Student: A phenylalanine on the target lies among side chains from two binder helices. What surrounds it? The target is a helix-turn-helix transcriptional regulator from an unclassified Butyrivibrio, with this sequence: MFDILGRITELRNERGWSVYRLAKNAKIPQSSMATWYNKELAPPMEAIEKMCMAFGITLAEFFEEKHTDNAETLLAKHRKLADLSQEELAKRAGISVESICAYEQGKRDISRAQYRIVKRLASVLECNADDIVENS
The starting design is an 89-residue minibinder: SRRERERRLAAARALVRALLGGRGDLARLARVLAIIDDYANHPNSYRRMMRLVVSLARVVEDIRAADPTDDERVRLQQLLNVAYGIAQQ

In silico complex, binder last:
């Protein structure tokens, strides 16, 4: 499930906007915004459209997940995209869950992993090896 | 549920056929239908789900920007609601 409120929070934090400021800029009642946040409810699509206009982004950009700086490796991103736990990925790829955790935390450099391990991970995640190896 | 997912995917196919087919954009229609089918065959794939959601949102935005008819505006809203429902599965 896509984290709608998390995405909204990310976008307003990039602009330094409070929830109040976002509601004002998007022409959304304060009470509606407060209800969605307090009760962890997904806003209606009409409200998402108004917020995208206020942010100056497209709807497609709203639904595109951005790489989070310093917090999320490409392996973690693709594992979550495949809707697998670390334990499920480890089982299917035939490596320890501790190795998965270390790769995802950046404690072990996946670019230095044996190529067969990277290919097994990519195969389970239904992506390319290049999609999960951090290149700069 | 599986039943609701299948209903949303059927709706997405019908709407995309009406919108892109109606505009003669058969190459894009074929690509979007393939994305729907790829997700339908791998319903636990978050990556495929979000690729579909983003693809549908782009279709909506592109046609909205290309002087849509009133009938198209209704279908575009329906397609966006379907995409949103898929993202919340």
């Amino acid at each position: 499930m896509f984290d709608i409120l998390g995405r909204i929070t990310e976008l307003r934090n990039e602009r330094g906007w409070s929830v109040y400021r976002l509601a004002k800029n998007a022409k959304i009642p304060q009470s509606s915004m407060a209800t969605w946040y307090n009760k962890e409810l997904a806003p209606p699509m009409e409200a998402i459209e108004k917020m995208c206009m206020a942010f100056g982004i497209t709807l497609a950009e709203f639904f595109e997940e951005k790489h989070t700086d310093n917090a999320e490796t490409l392996l973690a991103k693709h594992r979550k995209l495949a809707d697998l736990s670390q334990e499920e990925l480890a089982k299917r790829a035939g490596i320890s869950v501790e190795s998965i955790c270390a790769y995802e935390q950046g404690k072990r450099d996946i670019s230095r992993a044996q190529y067969r391990i990277v290919k097994r991970l990519a195969s389970v995640l239904e992506c390319n090896a290049d999609d999960i190896v951090e290149n700069s | 549920s599986r039943r609701e997912r299948e209903r949303r995917l059927a709706a997405a196919r019908a709407l995309v056929r009406a919108l892109l087919g109606g505009r003669g954009d058969l190459a894009r229609l074929a690509r979007v239908l393939a994305i729907i089918d790829d997700y339908a065959n791998h319903p636990n794939s978050y990556r495929r789900m979000m690729r579909l959601v983003v693809s549908l949102a782009r279709v909506v935005e592109d046609i909205r920007a290309a002087d849509p008819t009133d009938d198209e505006r209704v279908r575009l809203q329906q397609l966006l609601n379907v995409a949103y429902g898929i993202a919340q599965q």

Tutor: That is target F63, met by binder M50, V53 and V54 from helix 3 and Y84 from helix 4. Target F2, I4, M45 and L59 extend the hydrophobic surface, and the acidic E49, E64 and E65 border it. However plausible they seem, the structures and binding effects here are all computed, not measured.

Student: Could the substitution Q77R give the binder a tighter hold on the target?

Tutor: Yes, a far tighter predicted hold. Binder Q77, in helix 4, only grazes target E49, whereas arginine forms a salt bridge with it. The longer reach and positive charge probably explain the gain, which comes even though binder Q88 loses its hydrogen bond to the target F2 backbone. This design becomes the reference, on which further substitutions are made and judged.

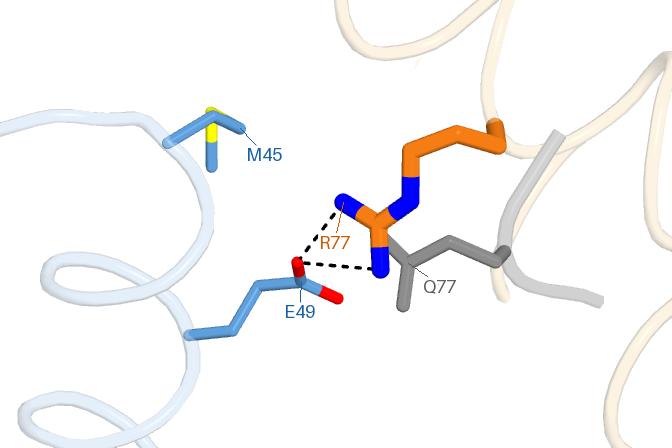
Q77R, with the old side chain gray, the new one orange, and target M45 and E49 blue. In every panel, a dashed line is a polar contact in that particular model; the discussion ignores those that don't recur across predictions.

Student: Does A57W help, hurt or make no difference?

Tutor: It is predicted to hurt greatly. Binder A57, in helix 3, sits against target L59 and A60. With tryptophan there is no reliable model of the complex, suggesting that a space suited to a methyl group cannot take a double ring.

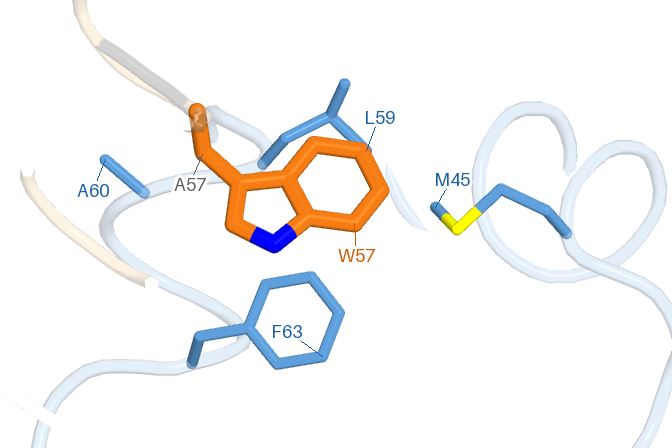
A57W laid onto the earlier design's pose, with target M45, L59, A60 and F63.

Student: Can E61N be regarded as beneficial for engaging the target?

Tutor: No, it is strongly detrimental in the model. Binder E61, in helix 3, rests on target T58 and L59 and hydrogen-bonds to the backbone of L59 and A60. Asparagine only skims these residues, and a restored bond from binder Q88 to target F2 does not compensate. A carboxylate likely suits those backbone NH groups better than a neutral amide.

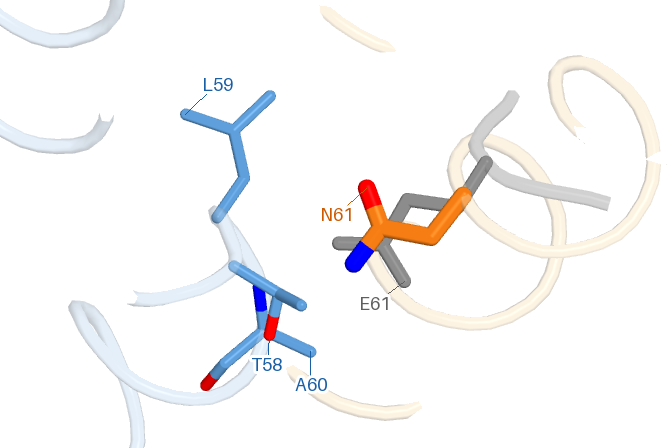
E61N beside target T58, L59 and A60.

Student: Could Q88A tighten the hold?

Tutor: No, the computed hold is much looser. Binder Q88, at the end of helix 4, lightly touches target M1 and A42, and alanine just brushes M1 and I4. Binder R58 and Y84 lose packing against target A60 and P44 respectively, while binder A87 gains some against F63. These scattered changes don't clearly explain so large a drop.

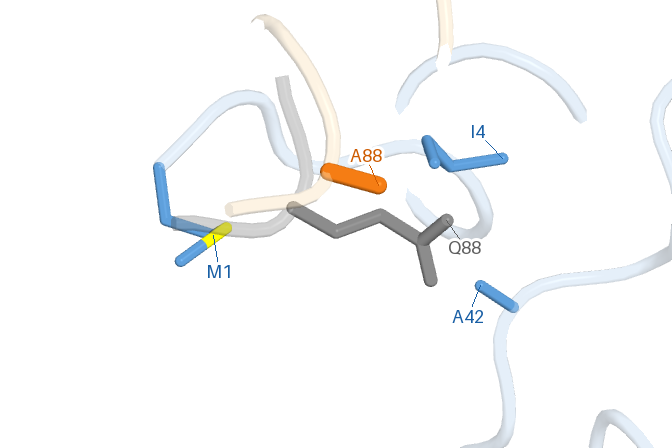
Q88A near target M1, I4 and A42.

Student: How would you rate E61I?

Tutor: It hurts predicted binding badly. Isoleucine's hydrocarbon side chain cannot accept the hydrogen bonds that glutamate takes from the backbone of target L59 and A60. Losing that anchor may be why the binder can no longer be placed with confidence.

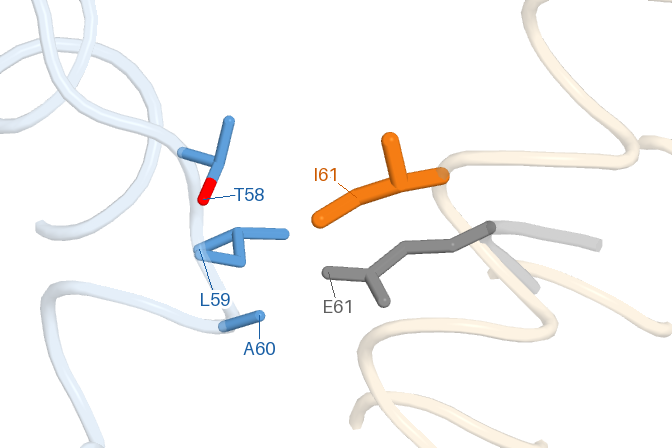
E61I with target T58, L59 and A60.

Student: Is M49Y beneficial for engagement?

Tutor: No, it is predicted to be very detrimental. Binder M49, in helix 3, has only glancing contact with target M1 and F2. Tyrosine packs against M1 and hydrogen-bonds to the F2 backbone, but the binder shifts on the target. Accommodating the ring may cost more than the new contacts return.

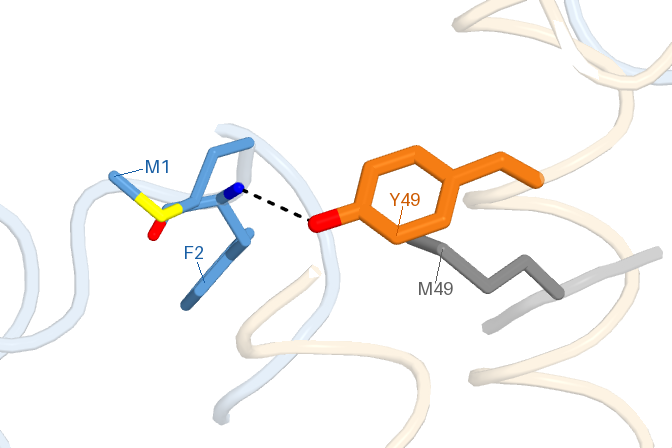
M49Y beside target M1 and F2.

Student: Could Y46E give a firmer grip?

Tutor: No, the modelled grip is far weaker. In the reference, binder Y46 in helix 3 lies against target M1, which glutamate hardly reaches. Binder Q88 regains its bond to the target F2 backbone, but trading an aromatic surface for a charge apparently matters more.

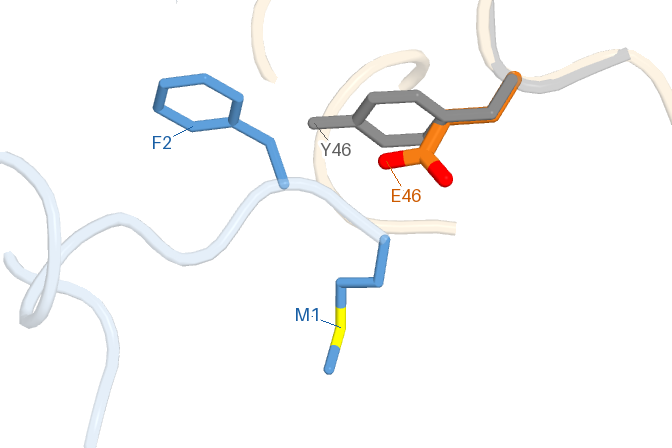
Y46E near target M1 and F2.

Student: Is R64L helpful, harmful or neutral?

Tutor: Harmful, by prediction. Binder R64, in helix 3, forms a salt bridge with target E49, while leucine makes no lasting contact. That glutamate seems to favor a second positive partner alongside binder R77.

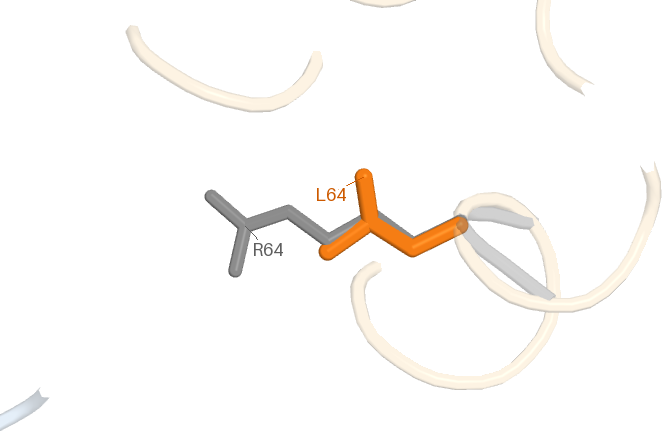
R64L, with the old binder laid onto the new pose and no target residue close enough to draw.

Student: Can Q88V be considered beneficial?

Tutor: No, its computed effect is inconsequential. Glutamine's faint contacts with target M1 and A42 give way to valine packing against I4 and A42, and the pose moves. The added hydrophobic contact brings no net advantage, so the reference keeps Q88.

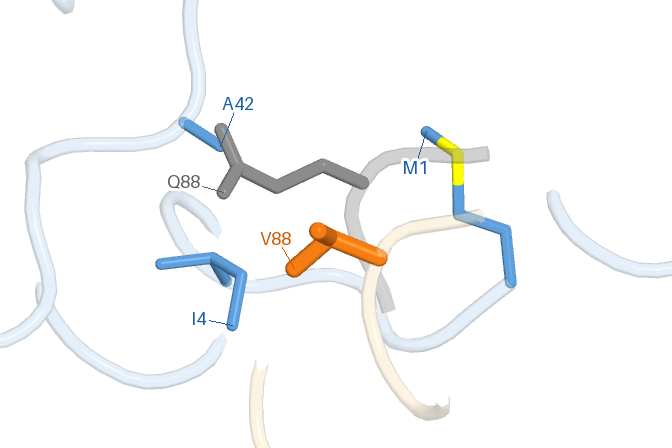
Q88V with target M1, I4 and A42.

Student: Could R28Y strengthen the hold?

Tutor: Yes, the predicted hold is tighter. Binder position 28 is in helix 2, and neither arginine nor tyrosine touches the target steadily. The pose shifts, so the effect may be indirect, but the contacts don't explain it. The reference now carries Q77R and R28Y.

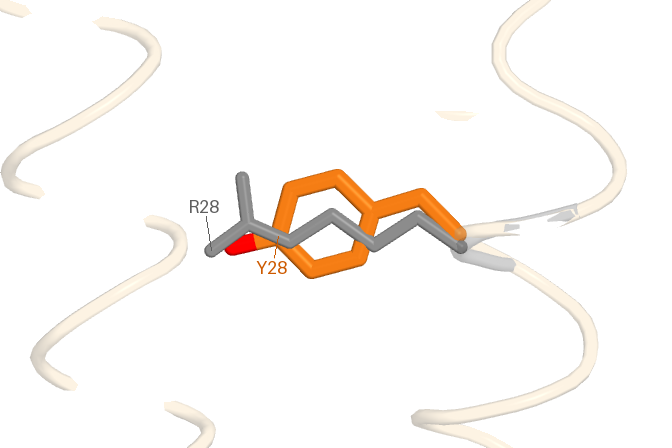
R28Y, with the old binder overlaid on the new pose and no target residue near enough to show.

Student: What is your rating of L80I?

Tutor: Neutral in the model. Binder L80, in helix 4, lies against target M45, E49 and L59. Isoleucine gives up E49 but keeps both hydrophobic partners, which seems to be enough. The reference retains leucine.

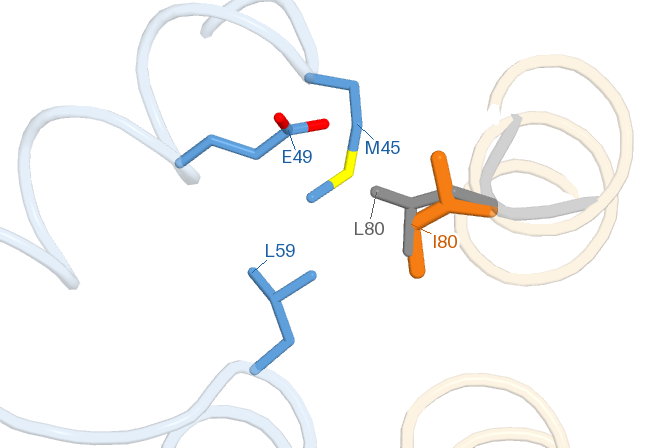
L80I with target M45, E49 and L59, the old binder laid onto the new pose.

Student: Does Q88Y benefit engagement?

Tutor: No, it is computed to be highly detrimental. Tyrosine presses against target M1, I4 and A42, where glutamine only brushes M1 and A42. However, binder Y84 loses its packing against target P43, and binder Q89 its backbone hydrogen bond with target M1. The bulky ring perhaps displaces its neighbors.

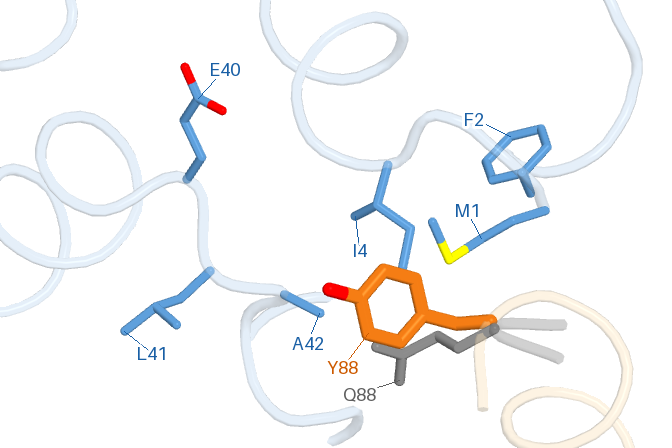
Q88Y among target M1, F2, I4, E40, L41 and A42.

Student: Could E61D give a tighter hold?

Tutor: Yes, a tighter hold is predicted. Aspartate keeps glutamate's packing against target T58 and L59 and its hydrogen bonds to the L59 and A60 backbone. Binder V60 now reaches target L59, although binder Y84 loses packing against P43 and binder Q89 its bond to M1. A shorter side chain may draw helix 3 closer while preserving the carboxylate that asparagine and isoleucine lack. E61D joins the reference.

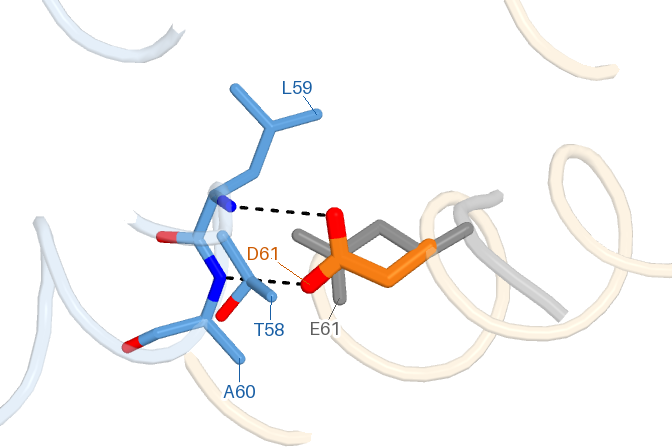
E61D beside target T58, L59 and A60.

Student: Does Y84F help, hurt or leave things level?

Tutor: It hurts modelled binding. Binder Y84 nestles among target I4, P44, M45 and F63 and hydrogen-bonds to the P43 backbone. Phenylalanine lacks that bond and contacts I4, M45 and I48, while binder Y46 loses its packing against target E65. The hydroxyl probably holds the ring in position.

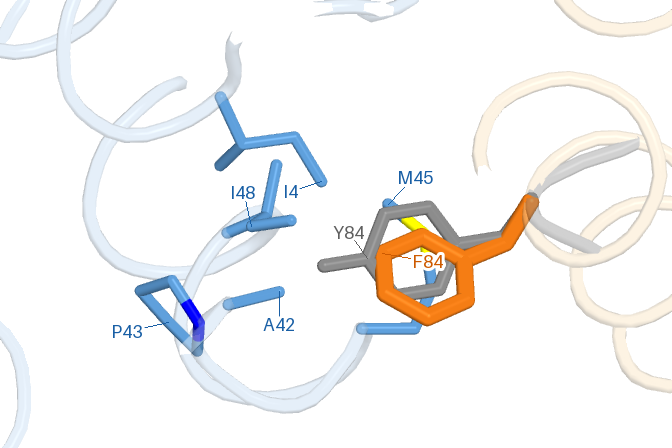
Y84F with target I4, A42, P43, M45 and I48, the old binder laid onto the new pose.

Student: Can R58I be called beneficial?

Tutor: No, it is expected to be detrimental. In helix 3, isoleucine keeps arginine's contact with target A60 but loses the salt bridge to E64. Binder V54, V60 and D61 also lose some packing. Binder N44 and S45 gain hydrogen bonds to target E126 and D131 respectively, but these apparently cannot offset the losses at the main site.

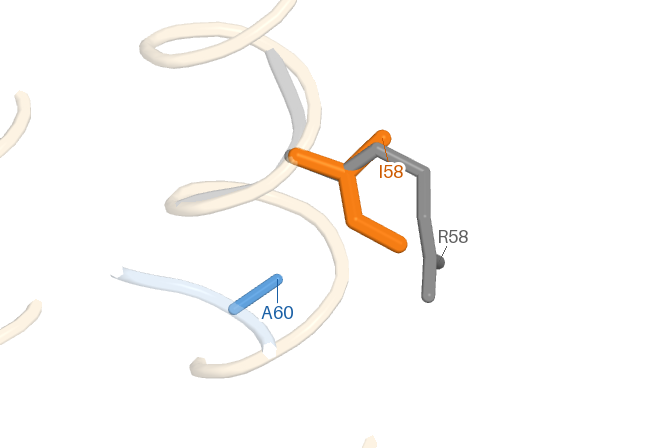
R58I with target A60, the old binder overlaid on the new pose.

Student: Could A34D tighten the grip?

Tutor: No, the predicted grip stays similar. Neither alanine nor aspartate at this helix 2 position keeps contact with the target. Binder Y46 and R58 lose packing against target E65 and A60 respectively, at no evident cost. The reference keeps A34.

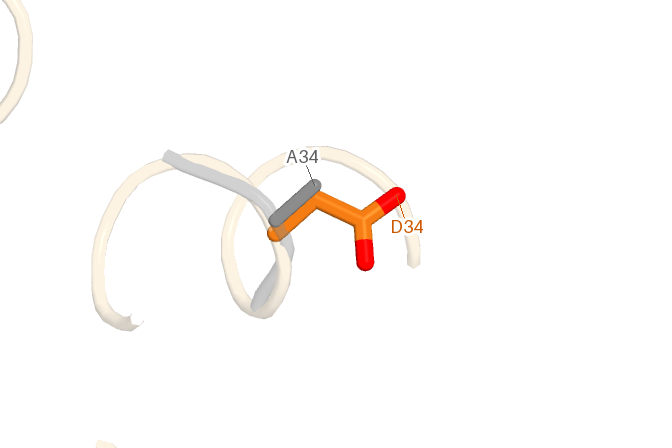
A34D, with the old binder laid onto the new pose and no target residue within drawing range.

Student: How does V60I rate?

Tutor: It is predicted to hurt. Valine and isoleucine at this helix 3 position both meet target L59, so the extra carbon finds no new partner, and binder Y84 loses its contact with target P44. The larger side chain may disturb an already close fit.

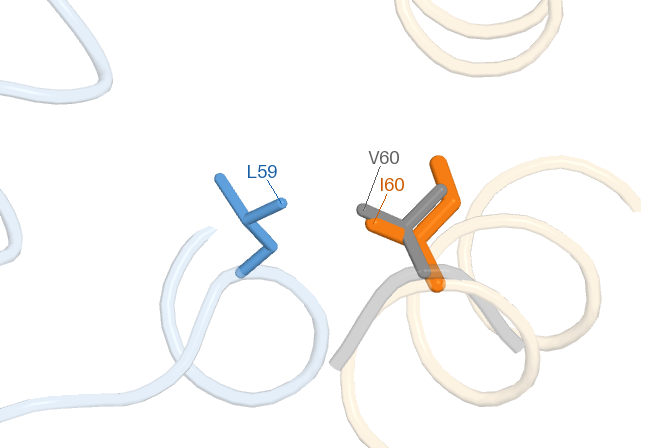
V60I beside target L59.

Student: Would M50Q benefit engagement?

Tutor: No, it is inconsequential in the model. Binder M50 lies against target F2 and F63, whereas glutamine hydrogen-bonds to the F63 backbone and rests on E65. Binder S45 and Y46 also gain hydrogen bonds to target D131 and H78 respectively. Polar gains seem to balance the lost hydrophobic packing, and M50 stays.

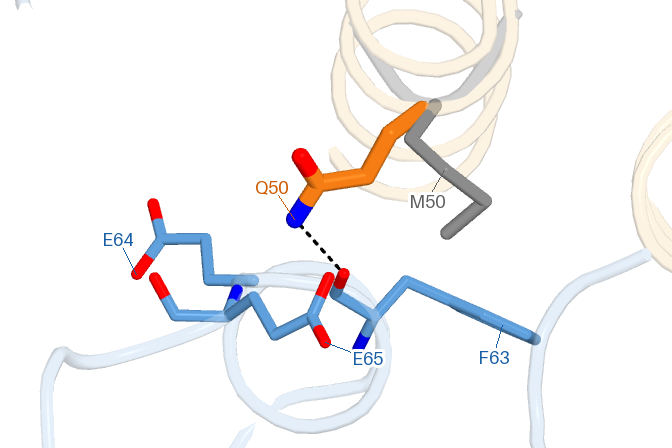
M50Q with target F63, E64 and E65, the old binder laid onto the new pose.

Student: Which design comes out best overall?

Tutor: The one carrying R28Y, E61D and Q77R. It is predicted to bind far better than the start, with a confidently modelled interface. Its sequence is: SRRERERRLAAARALVRALLGGRGDLAYLARVLAIIDDYANHPNSYRRMMRLVVSLARVVDDIRAADPTDDERVRLRQLLNVAYGIAQQ

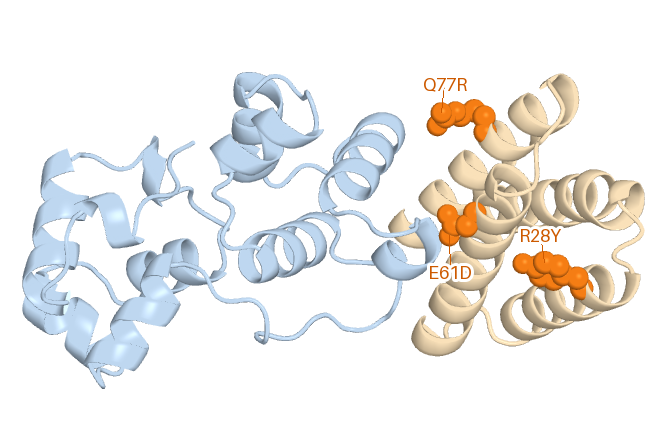
The final complex, with the target pale blue, the binder pale orange, and the R28Y, E61D and Q77R side chains as orange spheres.

Student: So what does this target want from a binder?

Tutor: The predictions favor a closely fitted hydrophobic face on helices 3 and 4, held by polar anchors. Binder M50, V53 and V54 cover target F63, while binder A57, V60 and L80 surround target L59. Binder position 61 does best with a carboxylate facing the L59 and A60 backbone, aspartate ahead of glutamate. Arginines at binder 64 and 77 pair with target E49, and one at 58 pairs with E64. Tyrosine suits binder 84, where it both packs and bonds to the target P43 backbone, and 46, near the target's N terminus. It is also favored at 28, for unclear reasons.

The models tolerate the binder substitutions M50Q, L80I, Q88V and A34D without rewarding them. They disfavor added bulk at 49, 57 or 60, alanine or tyrosine at 88, glutamate at 46, and removing the carboxylate at 61, the hydroxyl at 84 or the salt-bridging arginines.